# Side-chain swaps in an antibody Fv against a ferredoxin

The target was a ferredoxin from Eubacteriales: MKRLKFAKSKCIGCQLCAQACSAMHEGEYAPSKARIGIETYYDKGGELKYKDSFCILCGICKKQCPVDAISLEEHIIVDHDKCIGCGVCQRACPKKVIRIRDEKSYICDTCDGDPACVKICPQNALTFE

The starting Fv, numbered sequentially along each chain, was: VH: EVQLLESGGGLVQPGGSLRLSCAASGFTFDDYIMAWVRQAPGKGLEWVSRINGYTGAIHYADSVKGRFTISRDNSKNTLYLQMNSLRAEDTAVYYCAGATFLYNPYTGHPALLGANHWGQGTLVTVSS VL: DIQMTQSPSSLSASVGDRVTITCRASQSIHEILAWYQQKPGKAPKLLIYKASNLHTGVPSRFSGSGSGTEFSLTISGLQPDDFATYYCQQYKSKPWTFGQGTKVEIK

This is the structural model for those sequences.
């Protein structure tokens, strides 16, 4: 099962991956609507640090969904007709990557096996393997 | 044991304001969807407002939107309903209600209950 | 909004009777429906969650069934304690909505 892999040593913090993700799924460049993320910050010593939010296909969200709206095939699939937006999957996600808006859960779907975030990364910090 | 206790009801003139409180014990709000549900005399149940403890999302019935505000204070374990610009049609018993998950003891799989916890209600009368 | 329509609005029955109350949703709610019992002057009490699951402490003479848009609550062997008003409620989508209620009265 292929998944997104992140090499933080190659990342320059440009945020193009999040922008490409939101553009692909929502038709706009809005980081809050991306289903992946990289947070950059400086620690107390002034060093640049990264916190990545990429789905690892662990399936915890599927196991914890009280209305069984989530399945795991080649990637996570959310049935938006069944989903009630309760937030259990978001709280349970160890990567903190799940978005809840308008009573629906939004989870990375790998762009159906052709991830835009991998294609746009200028430093090849993201792979799909 | 979960307990919900409403207070703050009373008689108020049209256009007035009132704040309802719901003191909760036996749980944390982070694990519940909390709601205010009202019932006019001799009428059925009407959902008024909801706050999701997992996401923080807040929703209102159209009949109260812009006039009522739901909030919570987790340090006091108390849910509030601020009611402004009250009208005669707001006269009702107001219930605090909570919905949570029941976990299967063998699999750990959750099932969302409907509102399984209710307070006794507090009467709000809007009259000249 | 998802409208919930109960039928009948009232019924009269005798102790020991089998009664069925129906609830229709204006669009699919899958099985995300609850039934409540309410007696005069009291708060509602959860009977059934997720269309067919009996809540803790509810007598086994109560049962629920249905999915999609059609649901029913059945009381088998009606008891004096069961004369009350019953409400269905969908909790799938905002706003949460109740049926108008069904009053069960002694004949």
């Amino acid at each position: 099962m292929k998944r997104l892999k992140f090499a933080k040593s190659k990342c320059i913090g440009c945020q193009l991956c999040a922008q490409a993700c939101s553009a692909m799924h929502e038709g706009e460049y809005a980081p809050s609507k991306a289903r992946i993320g990289i947070e950059t910050y400086y620690d107390k010593g002034g060093e640049l640090k990264y916190k990545d939010s990429f789905c690892i296909l662990c399936g915890i969200c599927k196991k914890q969904c009280p209305v069984d709206a989530i399945s795991l095939e080649e990637h996570i699939i959310v049935d938006h007709d069944k989903c009630i937006g309760c937030g259990v999957c978001q709280r349970a996600c160890p990567k903190k990557v799940i978005r809840i808006r308008d009573e629906k859960s939004y989870i990375c779907d790998t762009c159906d096996g052709d991830p835009a975030c991998v294609k746009i990364c200028p430093q090849n910090a993201l792979t799909f393997e | 044991e979960v307990q919900l206790l409403e207070s703050g009801g009373g008689l108020v003139q049209p256009g007035g304001s009132l704040r309802l409180s719901c003191a909760a014990s036996g749980f944390t709000f982070d694990d519940y969807i909390m709601a205010w549900v009202r019932q006019a005399p001799g009428k059925g149940l009407e959902w008024v407002s909801r706050i999701n403890g997992y996401t923080g999302a807040i929703h209102y019935a159209d009949s109260v939107k812009g006039r009522f505000t739901i909030s919570r204070d987790n340090s006091k374990n108390t849910l509030y309903l601020q009611m402004n610009s009250l009208r005669a049609e707001d006269t009702a018993v107001y219930y605090c209600a909570g919905a949570t998950f029941l976990y299967n003891p063998y699999t750990g799989h959750p099932a969302l209950l409907g509102a399984n916890h209710w307070g006794q209600g507090t009467l709000v009368t809007v009259s000249s | 909004d998802i409208q919930m329509t109960q039928s009948p609005s009232s019924l009269s029955a005798s102790v020991g009777d089998r009664v069925t109350i129906t609830c229709r949703a204006s669009q699919s709610i899958h099985e995300i429906l609850a039934w409540y019992q309410q007696k005069p002057g009291k708060a509602p009490k959860l009977l059934i969650y997720k269309a067919s699951n009996l809540h803790t402490g509810v007598p086994s003479r109560f049962s629920g069934s249905g999915s999609g848009t059609e649901f029913s609550l059945t009381i088998s062997g009606l008891q004096p304690d069961d004369f009350a008003t019953y409400y269905c409620q969908q909790y799938k989508s905002k706003p949460w909505t109740f049926g108008q209620g069904t009053k069960v009265e002694i004949k």

Every structure and outcome here was a computed prediction, not a laboratory measurement.

## Design 1: VH G53Y, VH H109I and VL I32W

These swaps were strongly disfavored by the calculation and were dropped. Originally, the VH G53 backbone hydrogen-bonded to target R91, and VL I32 rested against target V67. VH H109 hydrogen-bonded to target D68 and the backbone of target K63 and C65.

Isoleucine cannot form those side-chain bonds, and the new aromatic rings may have crowded the interface. The variant could not be placed reliably, however, and no single swap could be blamed.

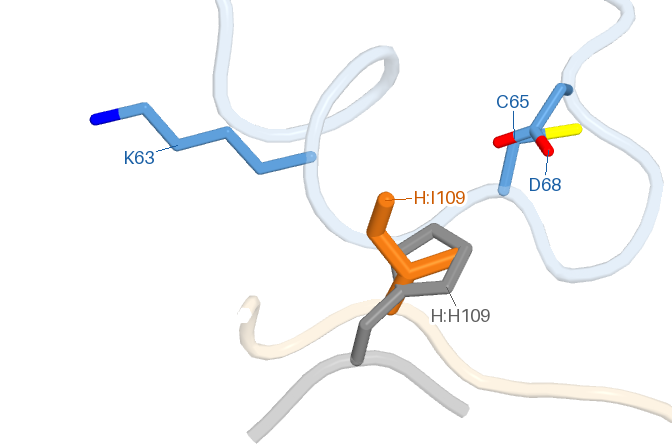
VH H109I is overlaid on the earlier pose, with the old side chain gray, the new one orange, and target K63, C65 and D68 blue. Throughout, dashed lines are the polar contacts of just the one model drawn; the text goes by what most predictions agree on, which may be fewer bonds.

## Design 2: VH L112F

This swap was predicted to diminish binding, so the starting Fv remained the best design so far. The leucine in CDR-H3 had only grazed target P66 and I84. The phenylalanine variant had no dependable modelled arrangement, which left the cause unclear.

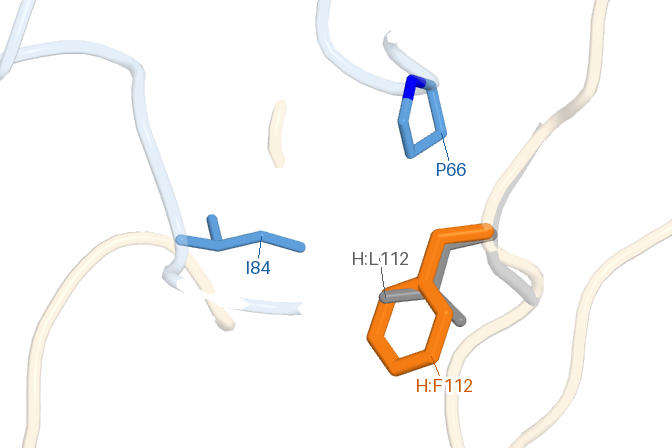
VH L112F is shown with target P66 and I84.

## Design 3: VL Y91H

The calculation was indifferent to this swap, and it was not kept. Tyrosine and histidine at this CDR-L3 position both made only marginal contact with target I84. A hydrogen bond from VL K50 to the target P66 backbone disappeared, suggesting that it was dispensable.

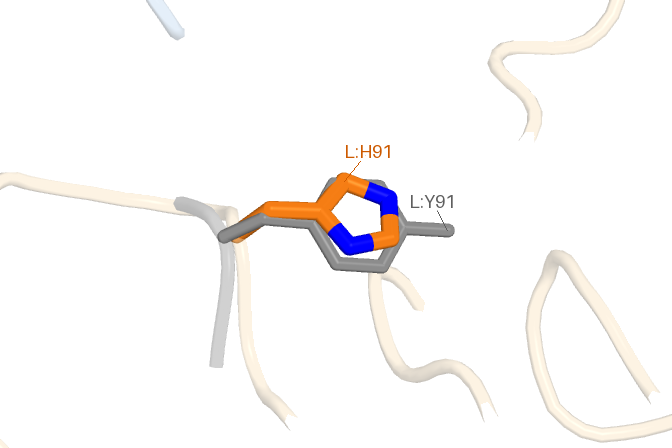
VL Y91H is shown with no target residue close enough to draw.

## Design 4: VH P110T and VL H30E

The pair was predicted to destabilize the complex greatly and was discarded. VH P110 had nestled against target Q64 and P66. VL H30 had lain against target D81 and K82, hydrogen-bonding to the aspartate's backbone and side chain.

Glutamate beside that aspartate could plausibly cause repulsion, while losing proline could loosen CDR-H3. The variant's placement was too uncertain to check either idea.

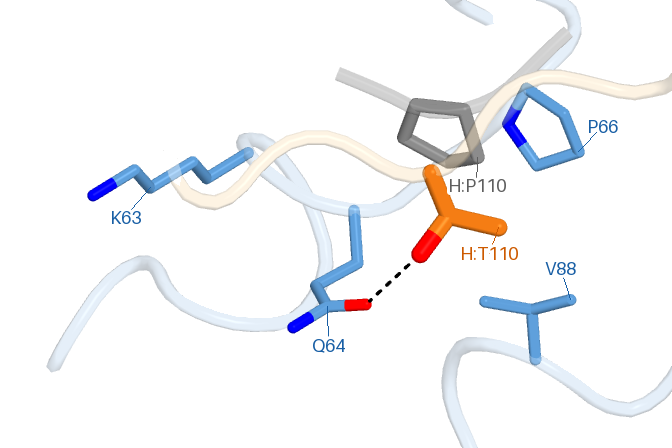
VH P110T appears beside target K63, Q64, P66 and V88.

## Design 5: VH P110R and VH A111S

Together, these swaps were predicted to boost binding, giving a new best design so far. Where VH P110 had leaned on target Q64 and P66, arginine lay against target Q64 and V88 and hydrogen-bonded to the glutamine. VH S111, like the alanine before it, only brushed target P66.

Arginine's long chain ends in hydrogen-bond donors that suit a glutamine amide. That offered a plausible explanation, although this design did not separate the swaps.

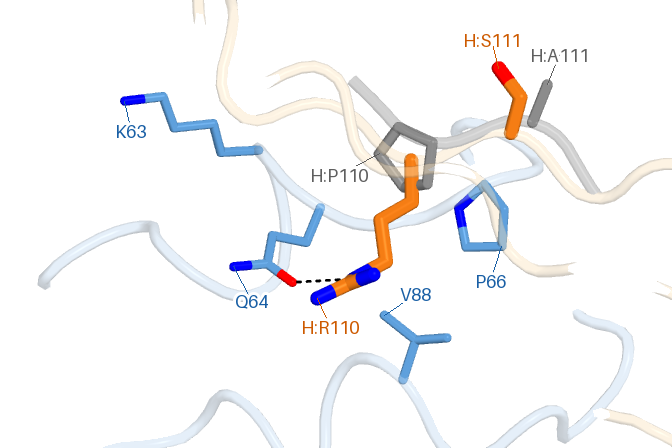
VH P110R and VH A111S are shown with target K63, Q64, P66 and V88.

## Design 6: VL Y91L

Leucine was computed to be favorable here and was carried forward. Like tyrosine, it scarcely reached target I84. Nearby, VL K92 gained contact with target K82, while VL K50 lost its bond to the target P66 backbone and VL K94 stopped resting against target E103. These mixed changes did not explain why leucine helped when histidine had not.

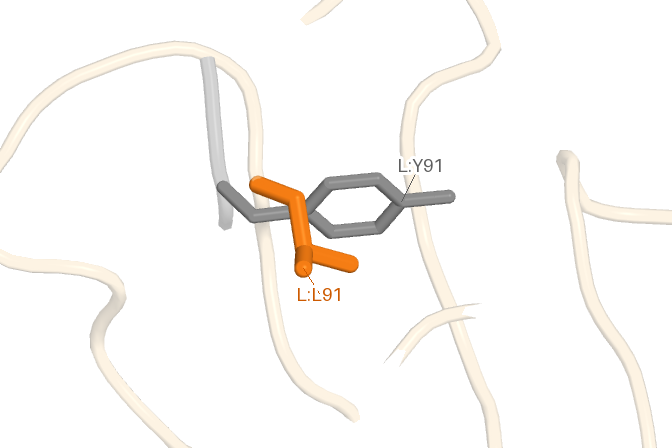
VL Y91L appears with no target residue in drawing range.

## Design 7: VL I29V

Predicted binding was essentially unchanged, and isoleucine stayed. Neither residue at this CDR-L1 position touched the target consistently, so trimming a carbon probably mattered little to the interface.

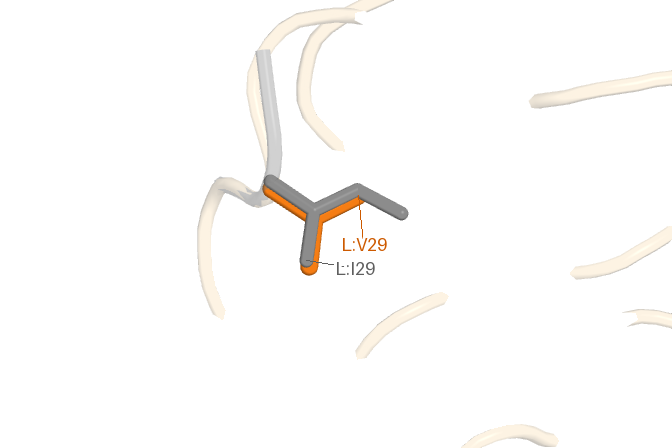
VL I29V is shown without any nearby target residue.

## Design 8: VH S111V

This swap was computed to be neutral and was not adopted. Valine skimmed target P66 just as serine had, so its extra nonpolar surface found no closer fit. Elsewhere, VH H59 gained a hydrogen bond to target E103 without evident overall benefit.

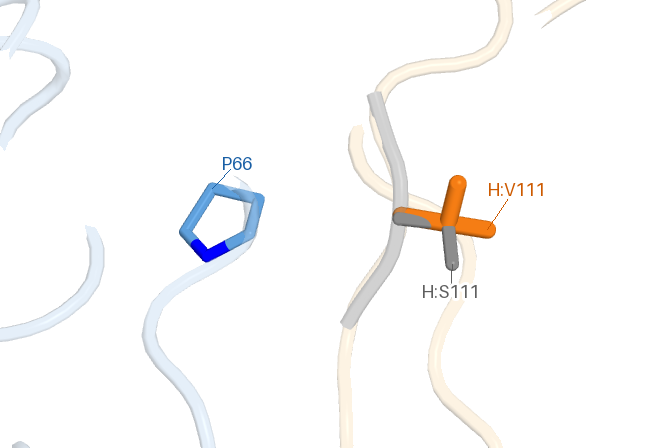
VH S111V is shown beside target P66.

## Design 9: VH Y54E and VH S111V

The calculation heavily disfavored this combination, which was set aside. VH Y54 in CDR-H2 had covered target G87, V88 and R91, whereas VH S111 had hardly met target P66. The variant's contacts could not be assigned with confidence.

Because VH S111V alone had been neutral in the same background, VH Y54E was the likelier cause. A negative charge near target R91 apparently could not replace the ring's broad surface.

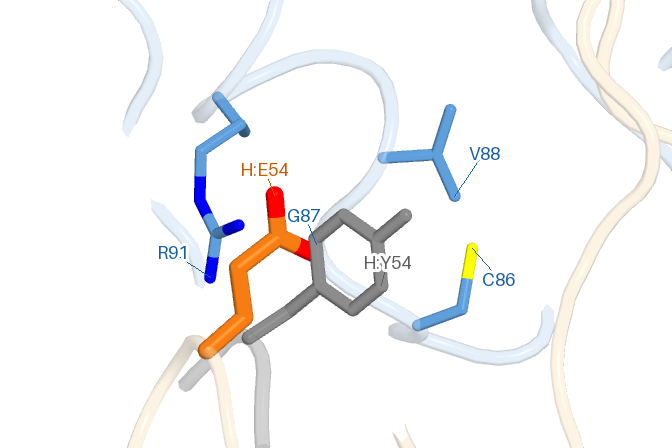
VH Y54E is overlaid on the earlier pose with target C86, G87, V88 and R91.

## Design 10: VH T28N, VH L112F and VH N116P

This trio was predicted to stabilize the complex, and all three swaps were kept. VH F112 settled against target I84, where leucine had only grazed that residue and target P66. VH positions 28 and 116 had no persistent target contact before or after.

An aromatic ring suits an isoleucine surface, yet VH L112F alone had been disfavored in the starting Fv. The accompanying or previously adopted swaps may have helped CDR-H3 accommodate it, but the gain could be credited only to the group.

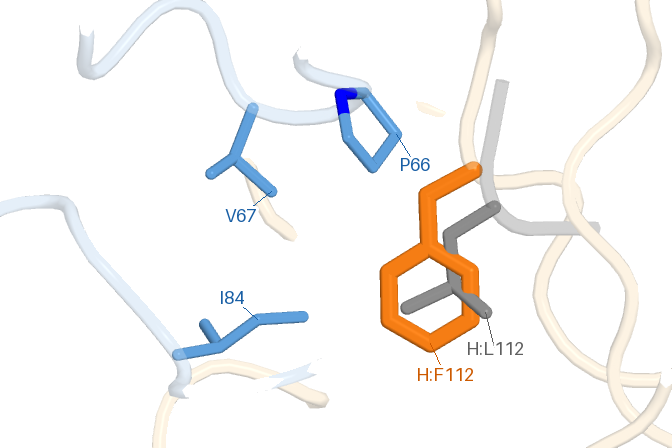
VH L112F appears with target P66, V67 and I84.

## Design 11: VH Y103H and VH G108W

These CDR-H3 swaps were computed to be unfavorable and were dropped. VH Y103 had pressed against target Q64, which the smaller histidine hardly reached. VH W108 now lay against that glutamine, whereas glycine had only brushed target K63 and Q64. The new contact may not have repaid the lost one, or tryptophan may have strained the loop.

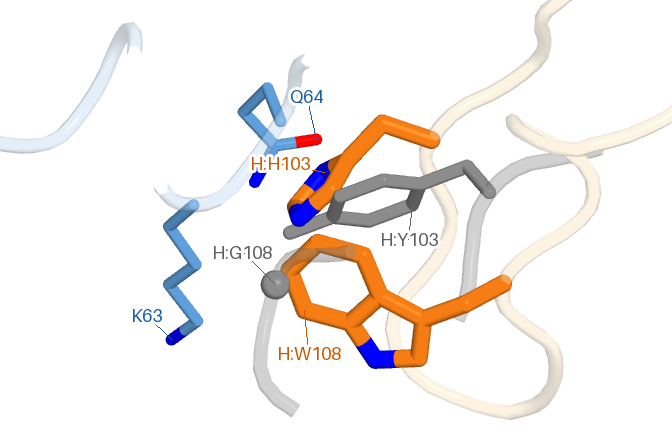
VH G108W and VH Y103H are shown near target K63 and Q64, with the old binder overlaid on the new pose.

## Design 12: VH R50H and VH G108V

The calculation neither favored nor disfavored this pair, so the best design so far stood. Replacing VH R50 removed its salt bridge to target E103, and histidine made no lasting contact. VH V108, like glycine, stayed at the fringe of target K63 and Q64.

Changes in VL may have compensated. VL K94 formed a salt bridge with target E103 and a hydrogen bond to the target I84 backbone. VL K92 paired with target D81 and no longer sat near the like charge of target K104, although VL H30 lost its bond to the target D81 backbone.

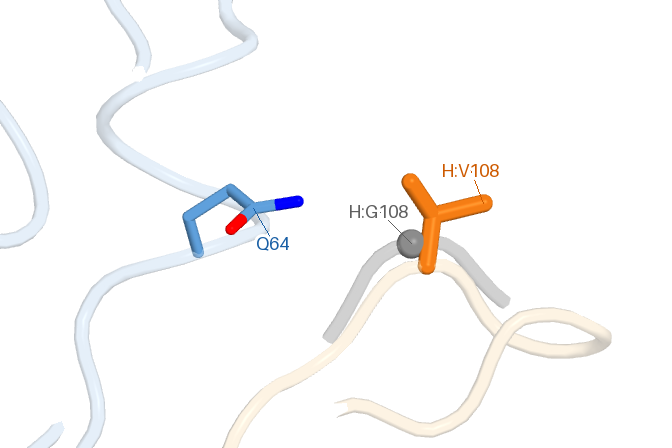
VH G108V is shown beside target Q64.

## Design 13: VL P95V

Favored by the calculation, this swap joined the best design so far. Neither proline nor valine engaged the target steadily, so contacts did not explain the gain. Removing proline's backbone constraint may have let CDR-L3 settle differently.

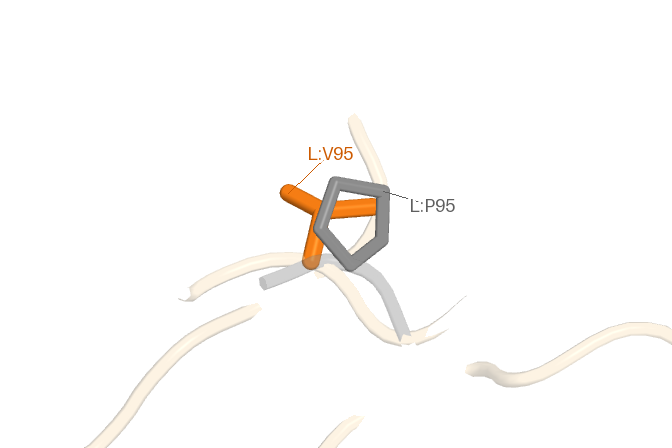
VL P95V appears with no target residue near enough to include.

## Design 14: VH F101L and VH R110L

The two leucines were predicted to diminish binding sharply and were not retained. VH F101 had spanned target P66, C86 and V88, but its replacement held only the valine. VH R110, which by now lay against target Q64 and P66, gave way to a leucine that merely skimmed these and target V88, without the hydrogen bond to the glutamine.

VH Y54 also lost its packing against target G87, as did VL H30 against target D81, while VH L113 gained contact with target V67. The smaller side chains probably left a looser fit overall.

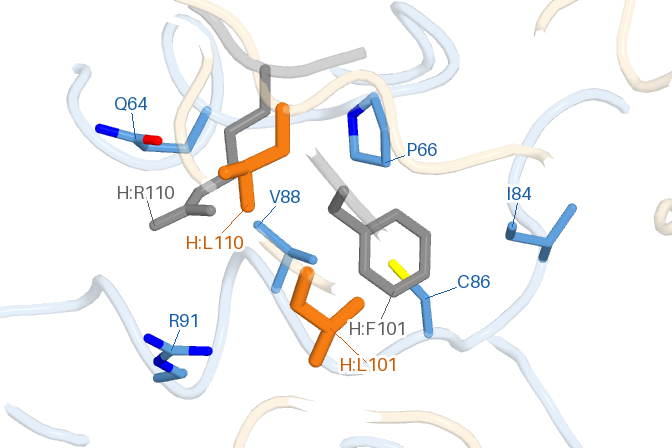
VH R110L and VH F101L are shown with target Q64, P66, I84, C86, V88 and R91.

## Design 15: VH G53K, VH Y54W and VL I32Y

This set was computed to be highly unfavorable and was discarded. VH K53 lacked glycine's backbone bond to target R91, and VH W54 touched that arginine but gave up target G87 and V88. VH D30 also lost its backbone bond to target R91, and VH R110 slipped off target P66.

VL Y32 kept isoleucine's contact with target V67, hydrogen-bonded to its backbone and reached target I84. Any benefit was apparently outweighed, perhaps because bulkier residues disturbed the fit of CDR-H2.

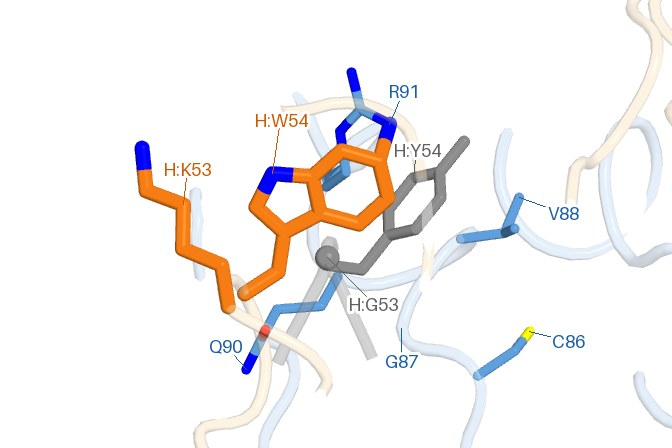
VH Y54W and VH G53K appear with target C86, G87, V88, Q90 and R91.

## Design 16: VH R110P

Restoring proline was predicted to destabilize the complex, so arginine stayed. Proline still rested on target Q64 but lacked the hydrogen bond to it and the close contact with target P66. Neighboring VH H109 also lost its packing against target K63. This lone swap isolated arginine's contribution, which probably came from both its reach and its polar tip.

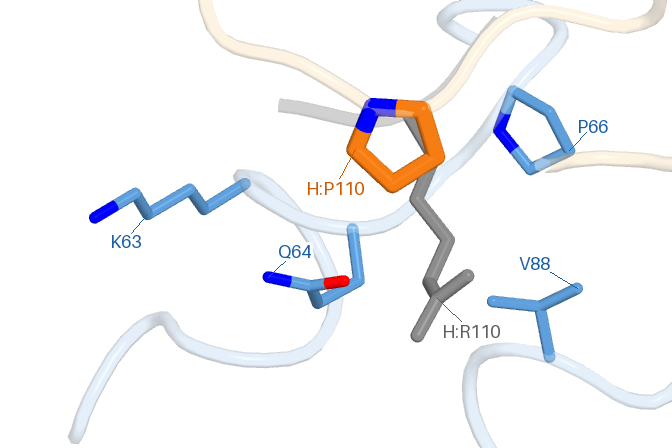
VH R110P is shown with target K63, Q64, P66 and V88.

## The resulting Fv

Design 13 was the overall best, strongly favored by the calculation over the start. It carried VH T28N, P110R, A111S, L112F and N116P, plus VL Y91L and P95V.

Its sequence was: VH: EVQLLESGGGLVQPGGSLRLSCAASGFNFDDYIMAWVRQAPGKGLEWVSRINGYTGAIHYADSVKGRFTISRDNSKNTLYLQMNSLRAEDTAVYYCAGATFLYNPYTGHRSFLGAPHWGQGTLVTVSS VL: DIQMTQSPSSLSASVGDRVTITCRASQSIHEILAWYQQKPGKAPKLLIYKASNLHTGVPSRFSGSGSGTEFSLTISGLQPDDFATYYCQQLKSKVWTFGQGTKVEIK

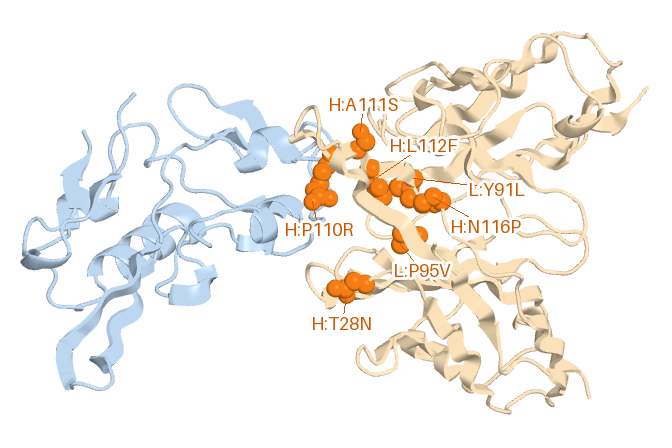
The whole final complex shows the target in pale blue, the binder in pale orange and the swapped side chains as orange spheres.

## What this target wanted from a binder

The predictions favored broad side chains over the target's P66, I84 and V88 surface: aromatic VH Y54 and F101, and VH F112 only alongside other swaps. Near target Q64, the long, hydrogen-bonding VH R110 had the clearest support.

Polar contacts framed this patch in the favored design. VH D30, D31 and G53 engaged target R91, VH H109 bonded to the target K63 backbone, and VL H30 bonded to target D81. Positive VH R50, VL K50 and VL K94 paired with target E103, D68 and D102, respectively, although VH R50 appeared replaceable. VL L91 and V95 were favored despite little or no direct contact.

The predictions argued against bulk at VH 53, glutamate or tryptophan at VH 54, smaller residues at VH 101 or 103, nonpolar residues at VH 109 or 110, and an acid at VL 30. Except for proline at VH 110, these cautions came from combined swaps and remained tentative for any single position.